Side-chain swaps in a minibinder against a GON domain-containing protein

The target is a GON domain-containing protein from Methanobacterium.

Target sequence: MGNEKLITCCGLYCGDCYGYNGKIASLAGKLNEELDNTNFKKNADHFAAIPFFNEFKNYDSFVDVLKTLKRLTCEGCGDGGGPAFCEIRKCCGEKEIMGCWECGEFKSCKKLNFLNATHGDAHIKNLDVLKEKGVEKFVNGDRCW

Starting minibinder sequence: GSASEEEQERALAEFEEFREVMEYVEENGDDSNGMRVFERLLSEFEEKLEAFEESPDDEELTEELEELAQKLAFRAVPQ

Predicted structure:
Amino acid sequence: MGNEKLITCCGLYCGDCYGYNGKIASLAGKLNEELDNTNFKKNADHFAAIPFFNEFKNYDSFVDVLKTLKRLTCEGCGDGGGPAFCEIRKCCGEKEIMGCWECGEFKSCKKLNFLNATHGDAHIKNLDVLKEKGVEKFVNGDRCW
Amino acid sequence: GSASEEEQERALAEFEEFREVMEYVEENGDDSNGMRVFERLLSEFEEKLEAFEESPDDEELTEELEELAQKLAFRAVPQ
């Protein structure tokens, strides 16, 4: 069952977000814990000296990436998370609307363009569904990310 | 081994520069509840930075500041 509280002003759904669902962070944390518990660095240093195992020269950098990944979590835009500055969240608050699907201008709104680099037009497609089919069908149906 | 005095001074300068950038982000953020986590993290960062100024060779404080910096940076950029 979908959760309507996870719908954001811009049409993205926090349930589809790696930061909110935390799966990448959880897997990175578990892997980091296992590597630390087994003191795998000693094996990695040994392997780095062997031909065809040059990838292990990057072991310390790899662990740095794991530690970073486990910290990429988000509380959700509705619970004090999300971007520290968001023109969309501000605009919807000022208009006293639940989200951009209640605004007649969302298909041409330039404020939404910052999402294009990472989401293409997924947020616009989602806003179309929210407007045409409502929140209940949106959370229980197919969504774009 | 422990970080040298030069490494400690560079770390402090980097954390102070980062604090200034994050304060700028906070000043330009909205006043909604969406800023609450960012504001809490920045307050924690500032408190630990003061402690770090007194003990810049403390490896645990260094790690805590790096973690808070990454959490702040993640929330300062578009997702």
């Amino acid at each position: 069952m979908g959760n309507e509280k996870l719908i954001t002003c811009c049409g993205l759904y926090c349930g589809d977000c790696y930061g909110y669902n935390g799966k990448i962070a959880s897997l990175a944390g578990k892997l980091n814990e296992e590597l630390d518990n087994t003191n795998f660095k000693k094996n990695a240093d040994h392997f780095a000296a062997i031909p065809f195992f040059n990838e292990f020269k990057n072991y310390d950098s790899f662990v740095d990436v794991l530690k970073t990944l486990k910290r990429l979590t988000c509380e959700g835009c509705g619970d004090g998370g999300g971007p520290a500055f968001c023109e969309i969240r501000k605009c919807c608050g000022e208009k006293e609307i639940m989200g951009c699907w209640e605004c007649g201008e969302f298909k041409s709104c330039k404020k939404l363009n910052f999402l294009n680099a990472t989401h293409g037009d997924a947020h616009i497609k989602n806003l179309d569904v929210l407007k045409e089919k409502g929140v209940e069908k949106f959370v229980n149906g197919d969504r774009c990310w | 081994g422990s970080a040298s005095e030069e490494e400690q001074e560079r770390a402090l300068a980097e954390f102070e520069e980062f604090r200034e950038v994050m304060e700028y982000v906070e000043e330009n953020g909205d006043d909604s509840n969406g800023m609450r986590v960012f504001e809490r993290l920045l307050s924690e960062f500032e408190e630990k930075l003061e402690a770090f100024e007194e003990s810049p060779d403390d490896e645990e404080l260094t790690e805590e500041l790096e973690e808070l910096a990454q959490k702040l940076a993640f929330r300062a950029v578009p997702q």

Every structure and effect reported here comes from a computed prediction of the complex, not from a measurement.

Step 1. Swapping the binder's glycine 34 to tryptophan, glutamate 67 to aspartate and glutamine 79 to histidine is predicted to destabilize the complex. Gly34, in the second helix, grazes target Gly80, Gly81, Pro83 and Arg89, where an indole ring may not fit. The variant cannot be placed reliably, so its contacts are unknown. The starting sequence remains the working design.

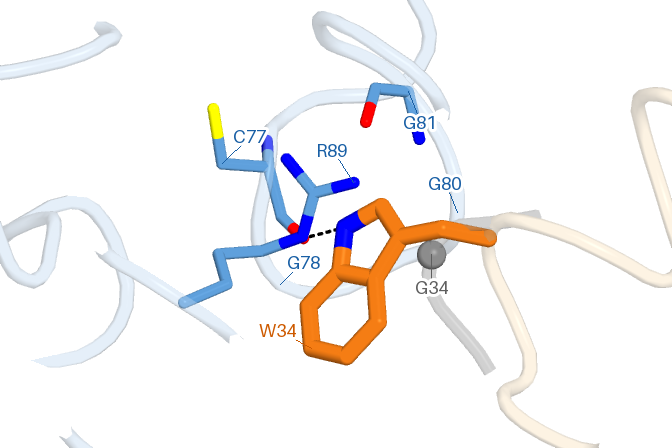
Glycine 34 to tryptophan near target Gly80, Gly81 and Arg89, with the old side chain gray, the new one orange and target residues blue. In every panel, a dashed line is a polar contact in that particular model; the description keeps to bonds found in a majority of the models.

Step 2. With asparagine 28 to glutamine, asparagine 33 to leucine and alanine 76 to leucine, computed binding goes up. Binder Asn33 only brushed target Gly80, whereas Leu33 rests against both Asp79 and Gly80. Neither Gln28 nor Leu76 makes a steady target contact, so the added nonpolar packing at 33 is a plausible but unisolated cause. Elsewhere, binder Val25 meets target Phe85, and binder Gln79 trades a hydrogen bond to target Thr118 for contact with Cys17 and Cys74. All three swaps are kept.

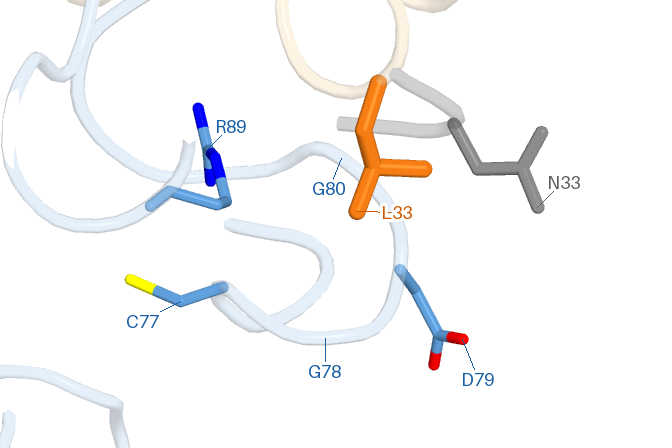
Asparagine 33 to leucine, with target Asp79 and Gly80.

Step 3. Arginine 75 to valine makes predicted binding much weaker. Binder Arg75, in the third helix, forms a salt bridge with target Glu75 and a backbone-to-backbone hydrogen bond with target Ala84. Short, neutral valine cannot supply the charge pair, which may be why no dependable binding mode emerges. Arginine stays.

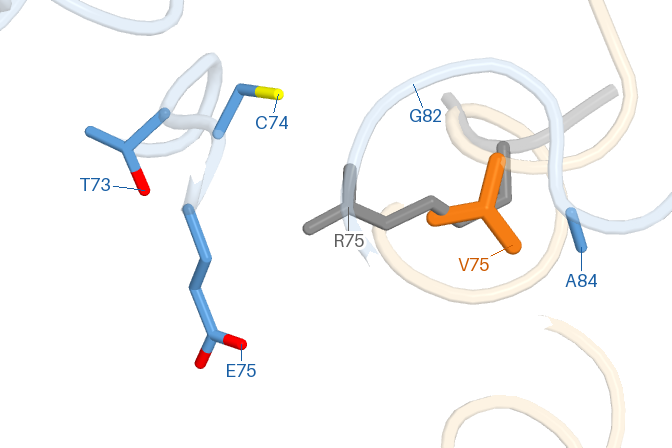
Arginine 75 to valine, with target Glu75 and Ala84.

Step 4. For glycine 34 to tyrosine, glutamine 70 to tyrosine and glutamine 79 to serine, the predicted effect is strongly negative. In the working design, Gln70 hydrogen-bonds to target Thr68 and Arg71, and Gln79 lies against target Cys17 and Cys74. The variant's position is uncertain; crowding at binder position 34 is again possible, but any of the swaps could contribute. None is kept.

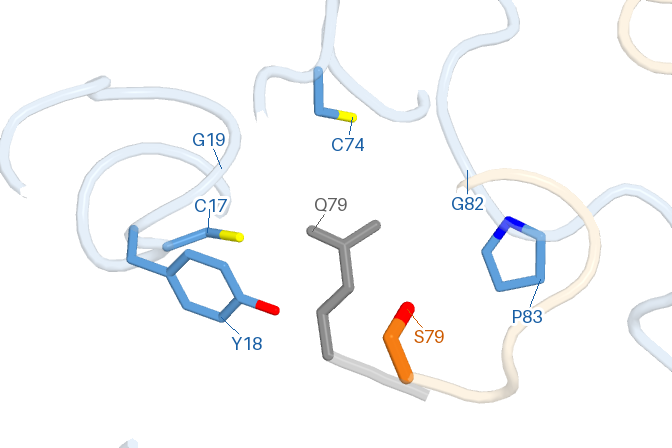
Glutamine 79 to serine, with target Cys17, Tyr18 and Cys74.

Step 5. Glycine 34 to aspartate with glutamate 67 to methionine gives a design predicted to bind more weakly. Binder Asp34 gains a hydrogen bond to the backbone of target Gly80, and Met67 touches target Arg71 as glutamate did. However, binder Leu33, Phe38 and Gln79 lose contact with target Gly80, Ala84 and Cys74, respectively. A side chain at 34 may displace its neighbours, and both swaps are dropped.

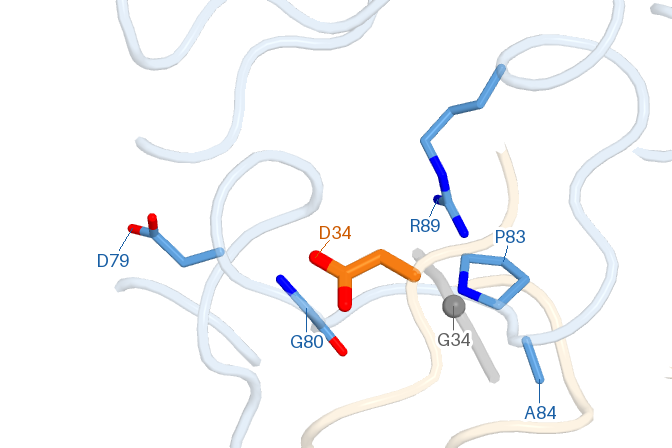
Glycine 34 to aspartate, with target Gly80, Pro83 and Ala84.

Step 6. After phenylalanine 38 to tyrosine and arginine 75 to leucine, computed binding goes down sharply. Both original binder residues lie against target Ala84, and the variant yields no trustworthy arrangement. Losing the positive charge at 75 could suffice, as step 3 suggests, so the tyrosine cannot be judged. The working design is unchanged.

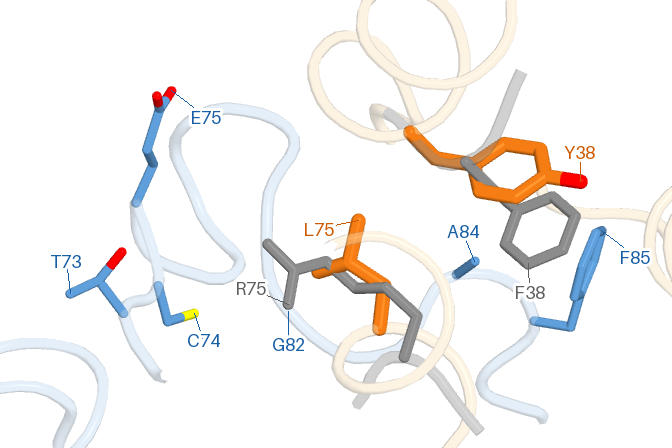
Arginine 75 to leucine and phenylalanine 38 to tyrosine, with target Glu75, Ala84 and Phe85.

Step 7. Glutamate 67 to aspartate and phenylalanine 74 to tryptophan are together predicted to destabilize the complex. Binder Asp67 adds a salt bridge with target Arg71, and Trp74 keeps the contacts with target Tyr18 and Leu72 while reaching Thr73 and Cys74. Meanwhile, binder Gln79 leaves target Cys17 and Cys74, and Leu33 leaves target Gly80. The larger ring may compete with the binder's tail for space. The pair is discarded.

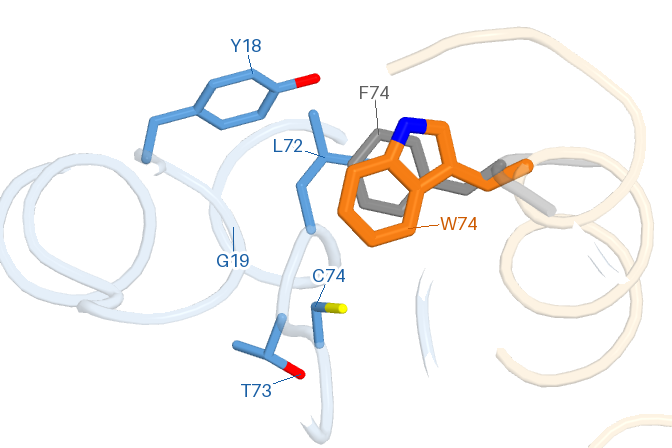
Phenylalanine 74 to tryptophan, with target Tyr18, Leu72, Thr73 and Cys74.

Step 8. A design carrying arginine 75 to lysine, leucine 76 to phenylalanine and glutamine 79 to glutamate is predicted to bind far more weakly. Lysine preserves the charge that faced target Glu75, but has less reach and hydrogen-bonding capacity. The other swaps enlarge a residue with no steady target contact and put a charge on one beside target Cys17 and Cys74. Without a reliable structure the cause stays unresolved, and all three are dropped.

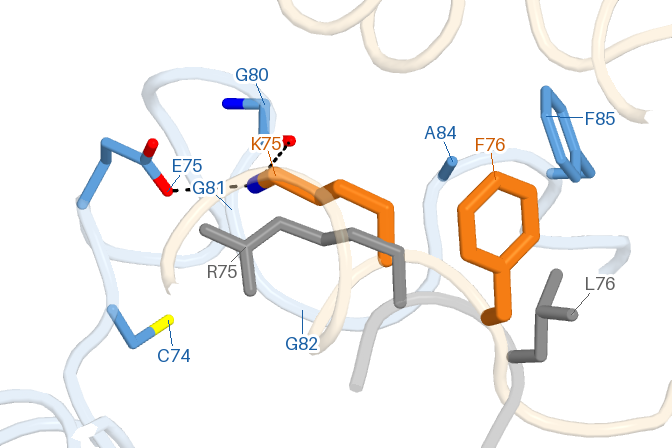
Arginine 75 to lysine and leucine 76 to phenylalanine, with target Glu75, Ala84 and Phe85.

Step 9. Glutamate 67 to arginine plus phenylalanine 74 to lysine has a large negative predicted effect. Binder Glu67 lay against target Arg71, which could repel another arginine, and Phe74 covered target Tyr18 and Leu72, a nonpolar patch ill suited to a charge. Both explanations are inferences, since the variant has no well-defined placement. Neither swap is retained.

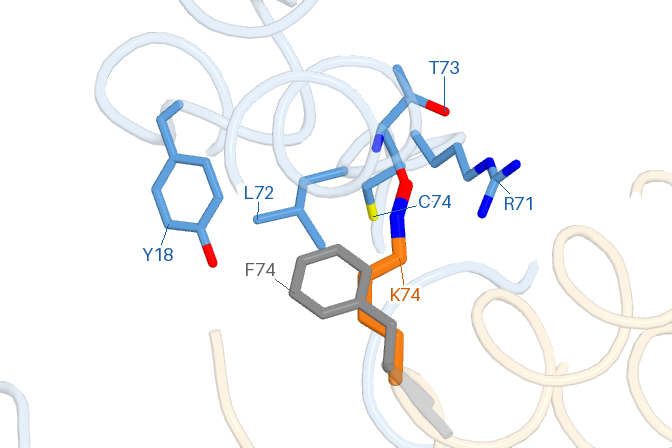
Phenylalanine 74 to lysine, with target Tyr18, Arg71 and Leu72.

Step 10. With leucine 33 to phenylalanine, arginine 36 to lysine and glutamate 67 to aspartate, predicted binding is weaker. Binder Phe33 keeps target Gly80 but touches Gly78 in place of Asp79, while binder position 36 stays out of steady contact. Asp67 again pairs with target Arg71, and Gln79 loses target Cys74. As in step 7, an added salt bridge does not ensure a net gain, and the set is dropped.

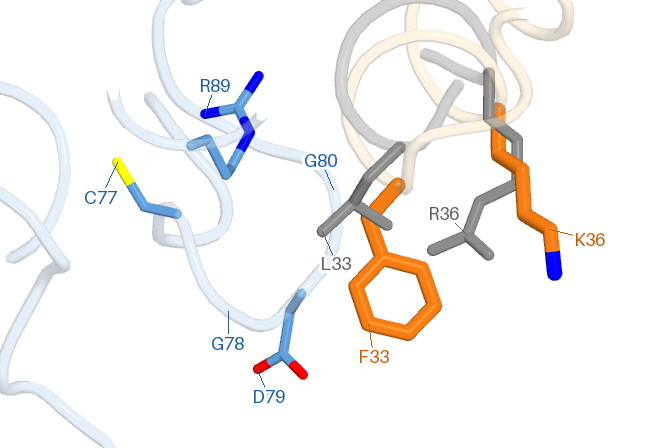
Leucine 33 to phenylalanine and arginine 36 to lysine, with target Gly78, Asp79 and Gly80.

Step 11. When valine 25 to isoleucine accompanies proline 78 to tryptophan, computed binding goes down. Binder Val25 touched target Phe85 and Pro78 touched target Phe114; the new contacts cannot be assigned with confidence. Replacing a compact, rigid proline with a bulky ring may unsettle the binder's tail, though the swaps are not separated. The working design stands.

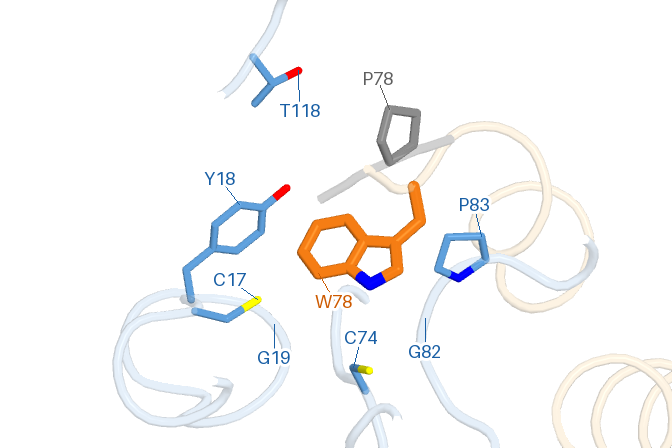
Proline 78 to tryptophan, with target Cys17, Tyr18, Pro83 and Thr118.

Step 12. Methionine 35 to tyrosine, glutamine 70 to tyrosine and phenylalanine 74 to leucine are jointly predicted to destabilize the complex. Binder Tyr35 only skims target Ala84 and Phe85, where methionine was packed, and Leu74 keeps target Leu72 but loses Tyr18. Tyr70 still hydrogen-bonds to target Thr68, while its bond to Arg71 gives way to packing. Thinner coverage of the target's aromatic rings may explain the result, and the swaps are set aside.

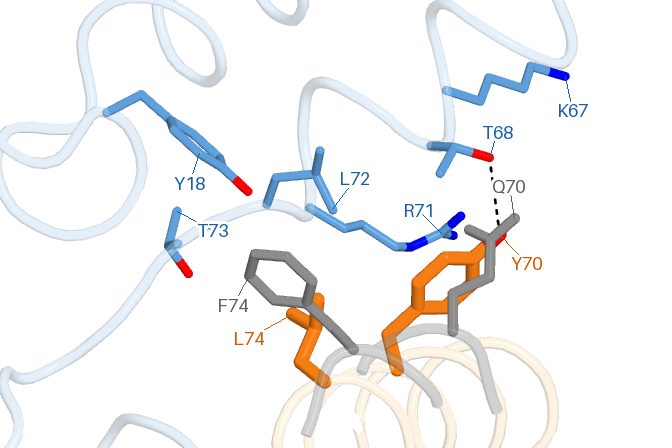
Glutamine 70 to tyrosine and phenylalanine 74 to leucine, with target Tyr18, Thr68, Arg71 and Leu72.

Step 13. For valine 77 to asparagine, the predicted effect is negative. Binder Val77 had only a glancing contact with target Pro83, and asparagine has no steady partner. Its neighbours shift, however: Pro78 moves from target Phe114 to Pro83, and Gln79 releases target Cys17 and Cys74. The branched valine probably helps shape the tail, and it stays.

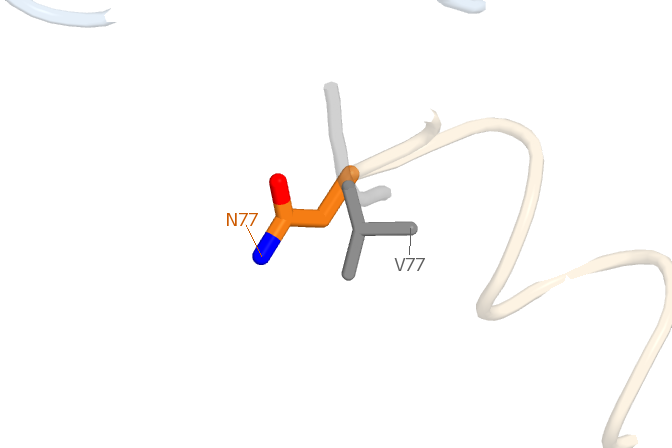
Valine 77 to asparagine, with no target residue near enough to draw.

Step 14. Valine 25 to histidine makes predicted binding much stronger. Binder His25, in the first helix, keeps the contact with target Phe85 and adds a hydrogen bond to target Lys90. Binder Phe38 and Leu76 also close on Phe85, although Leu33 slips off target Gly80. A flat, polar ring seems to suit a site with both aromatic and charged neighbours. The swap joins the working design.

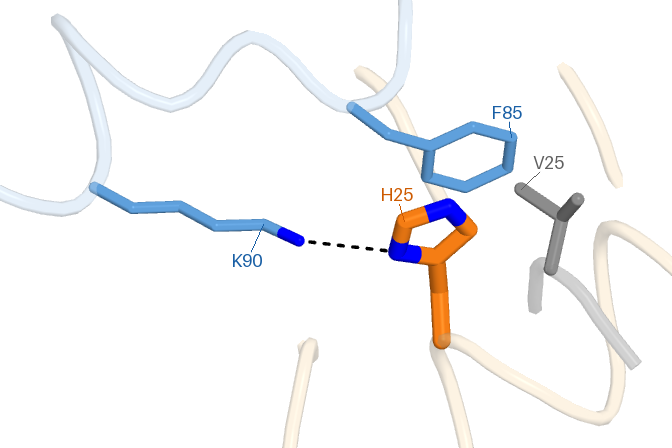
Valine 25 to histidine, with target Phe85 and Lys90 and the old binder laid onto the new pose.

Step 15. With lysine 71 to histidine and arginine 75 to lysine, the design is predicted to bind more weakly. Binder position 71 only grazes target Arg71 either way, and Lys75 preserves both the salt bridge to target Glu75 and the backbone bond to Ala84. A salt bridge from binder Glu63 to target Lys67 is lost, but contacts at the swapped positions do not explain the decline. Both swaps are dropped.

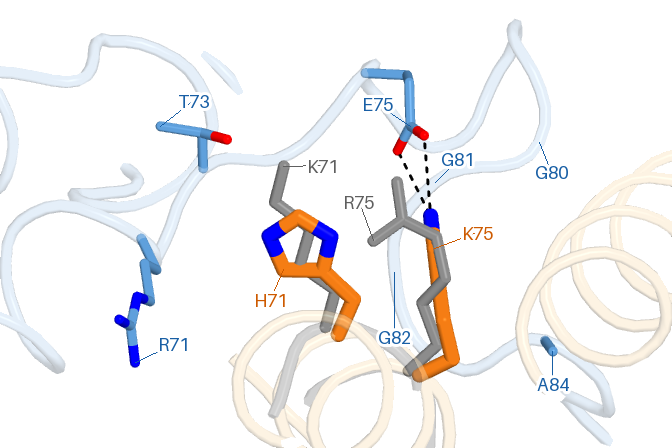
Arginine 75 to lysine and lysine 71 to histidine, with target Arg71, Glu75 and Ala84.

Step 16. Methionine 35 to serine and glutamine 70 to valine are together predicted to stabilize the complex. Binder Ser35 still touches target Phe85 and gains a backbone-to-backbone hydrogen bond with Ala84, perhaps because a small side chain allows a closer approach. Val70 packs against target Thr68 and Arg71 without glutamine's hydrogen bonds. Binder Met22, Leu33 and Phe74 gain contact with target Phe85, Gly80 and Thr73, respectively. The links from binder His25 to target Lys90 and from binder Glu63 to target Lys67 disappear, suggesting that neither is essential. Both swaps are kept, with their separate shares unknown.

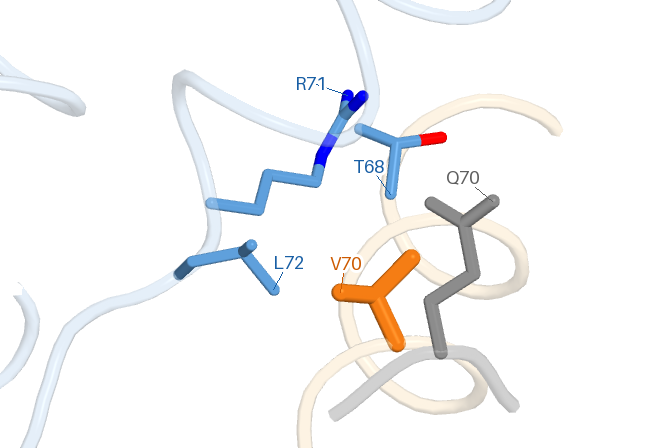
Glutamine 70 to valine, with target Thr68, Arg71 and Leu72.

Step 17. Following proline 78 to arginine and glutamine 79 to lysine, computed binding goes down. Binder Arg78 still meets target Phe114, and Lys79 keeps target Cys17 and Cys74 and gains a backbone hydrogen bond to His119. However, Lys79 lacks glutamine's contact with target Tyr18, and binder Met22 leaves target Phe85. These losses or a more flexible tail may outweigh the gains, and neither swap is kept.

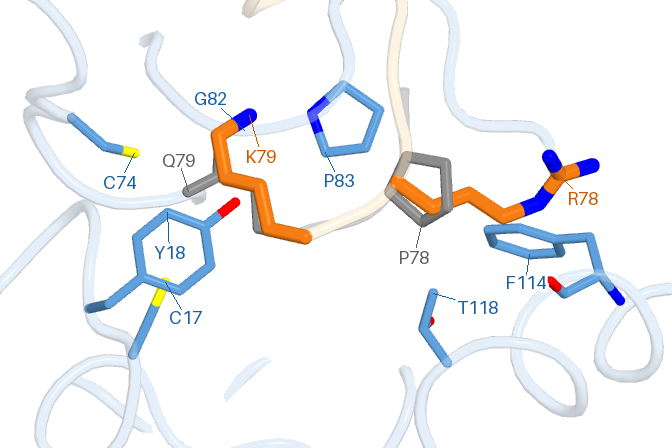
Glutamine 79 to lysine and proline 78 to arginine, with target Cys17, Tyr18, Cys74 and Phe114.

The best design is that of step 16, predicted to bind far more tightly than the start, with a confidently modelled interface. Its new residues are His25, Gln28, Leu33, Ser35, Val70 and Leu76.

Final sequence: GSASEEEQERALAEFEEFREVMEYHEEQGDDSLGSRVFERLLSEFEEKLEAFEESPDDEELTEELEELAVKLAFRLVPQ

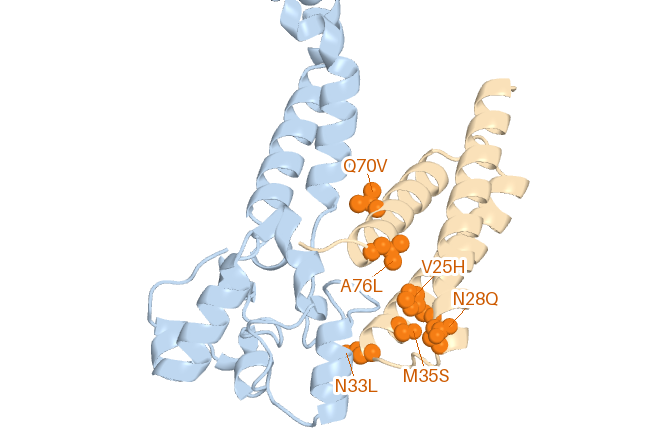
The final complex, with the target pale blue, the binder pale orange and side chains that differ from the start as orange spheres.

The predictions favor a binder that surrounds target Phe85, here with Val21, Met22, His25, Ser35, Phe38 and Leu76; histidine at 25 is the one gain traced to a single swap. They also favor arginine at binder position 75, facing target Glu75, and phenylalanine at 74, over target Tyr18 and Leu72. Combined swaps support leucine at 33 against target Asp79 and Gly80, a small residue at 35 beside target Ala84, and a compact nonpolar one at 70 against target Thr68 and Arg71. The binder's tail fares best as Val77, Pro78 and Gln79, reaching target Phe114, Cys17, Tyr18 and Cys74. The clearest things to avoid are an uncharged aliphatic residue at 75 and asparagine at 77. On the less direct evidence of combined swaps, the predictions also disfavor replacing Gly34, putting a charge at 74, and adding polar bonds at the expense of existing packing.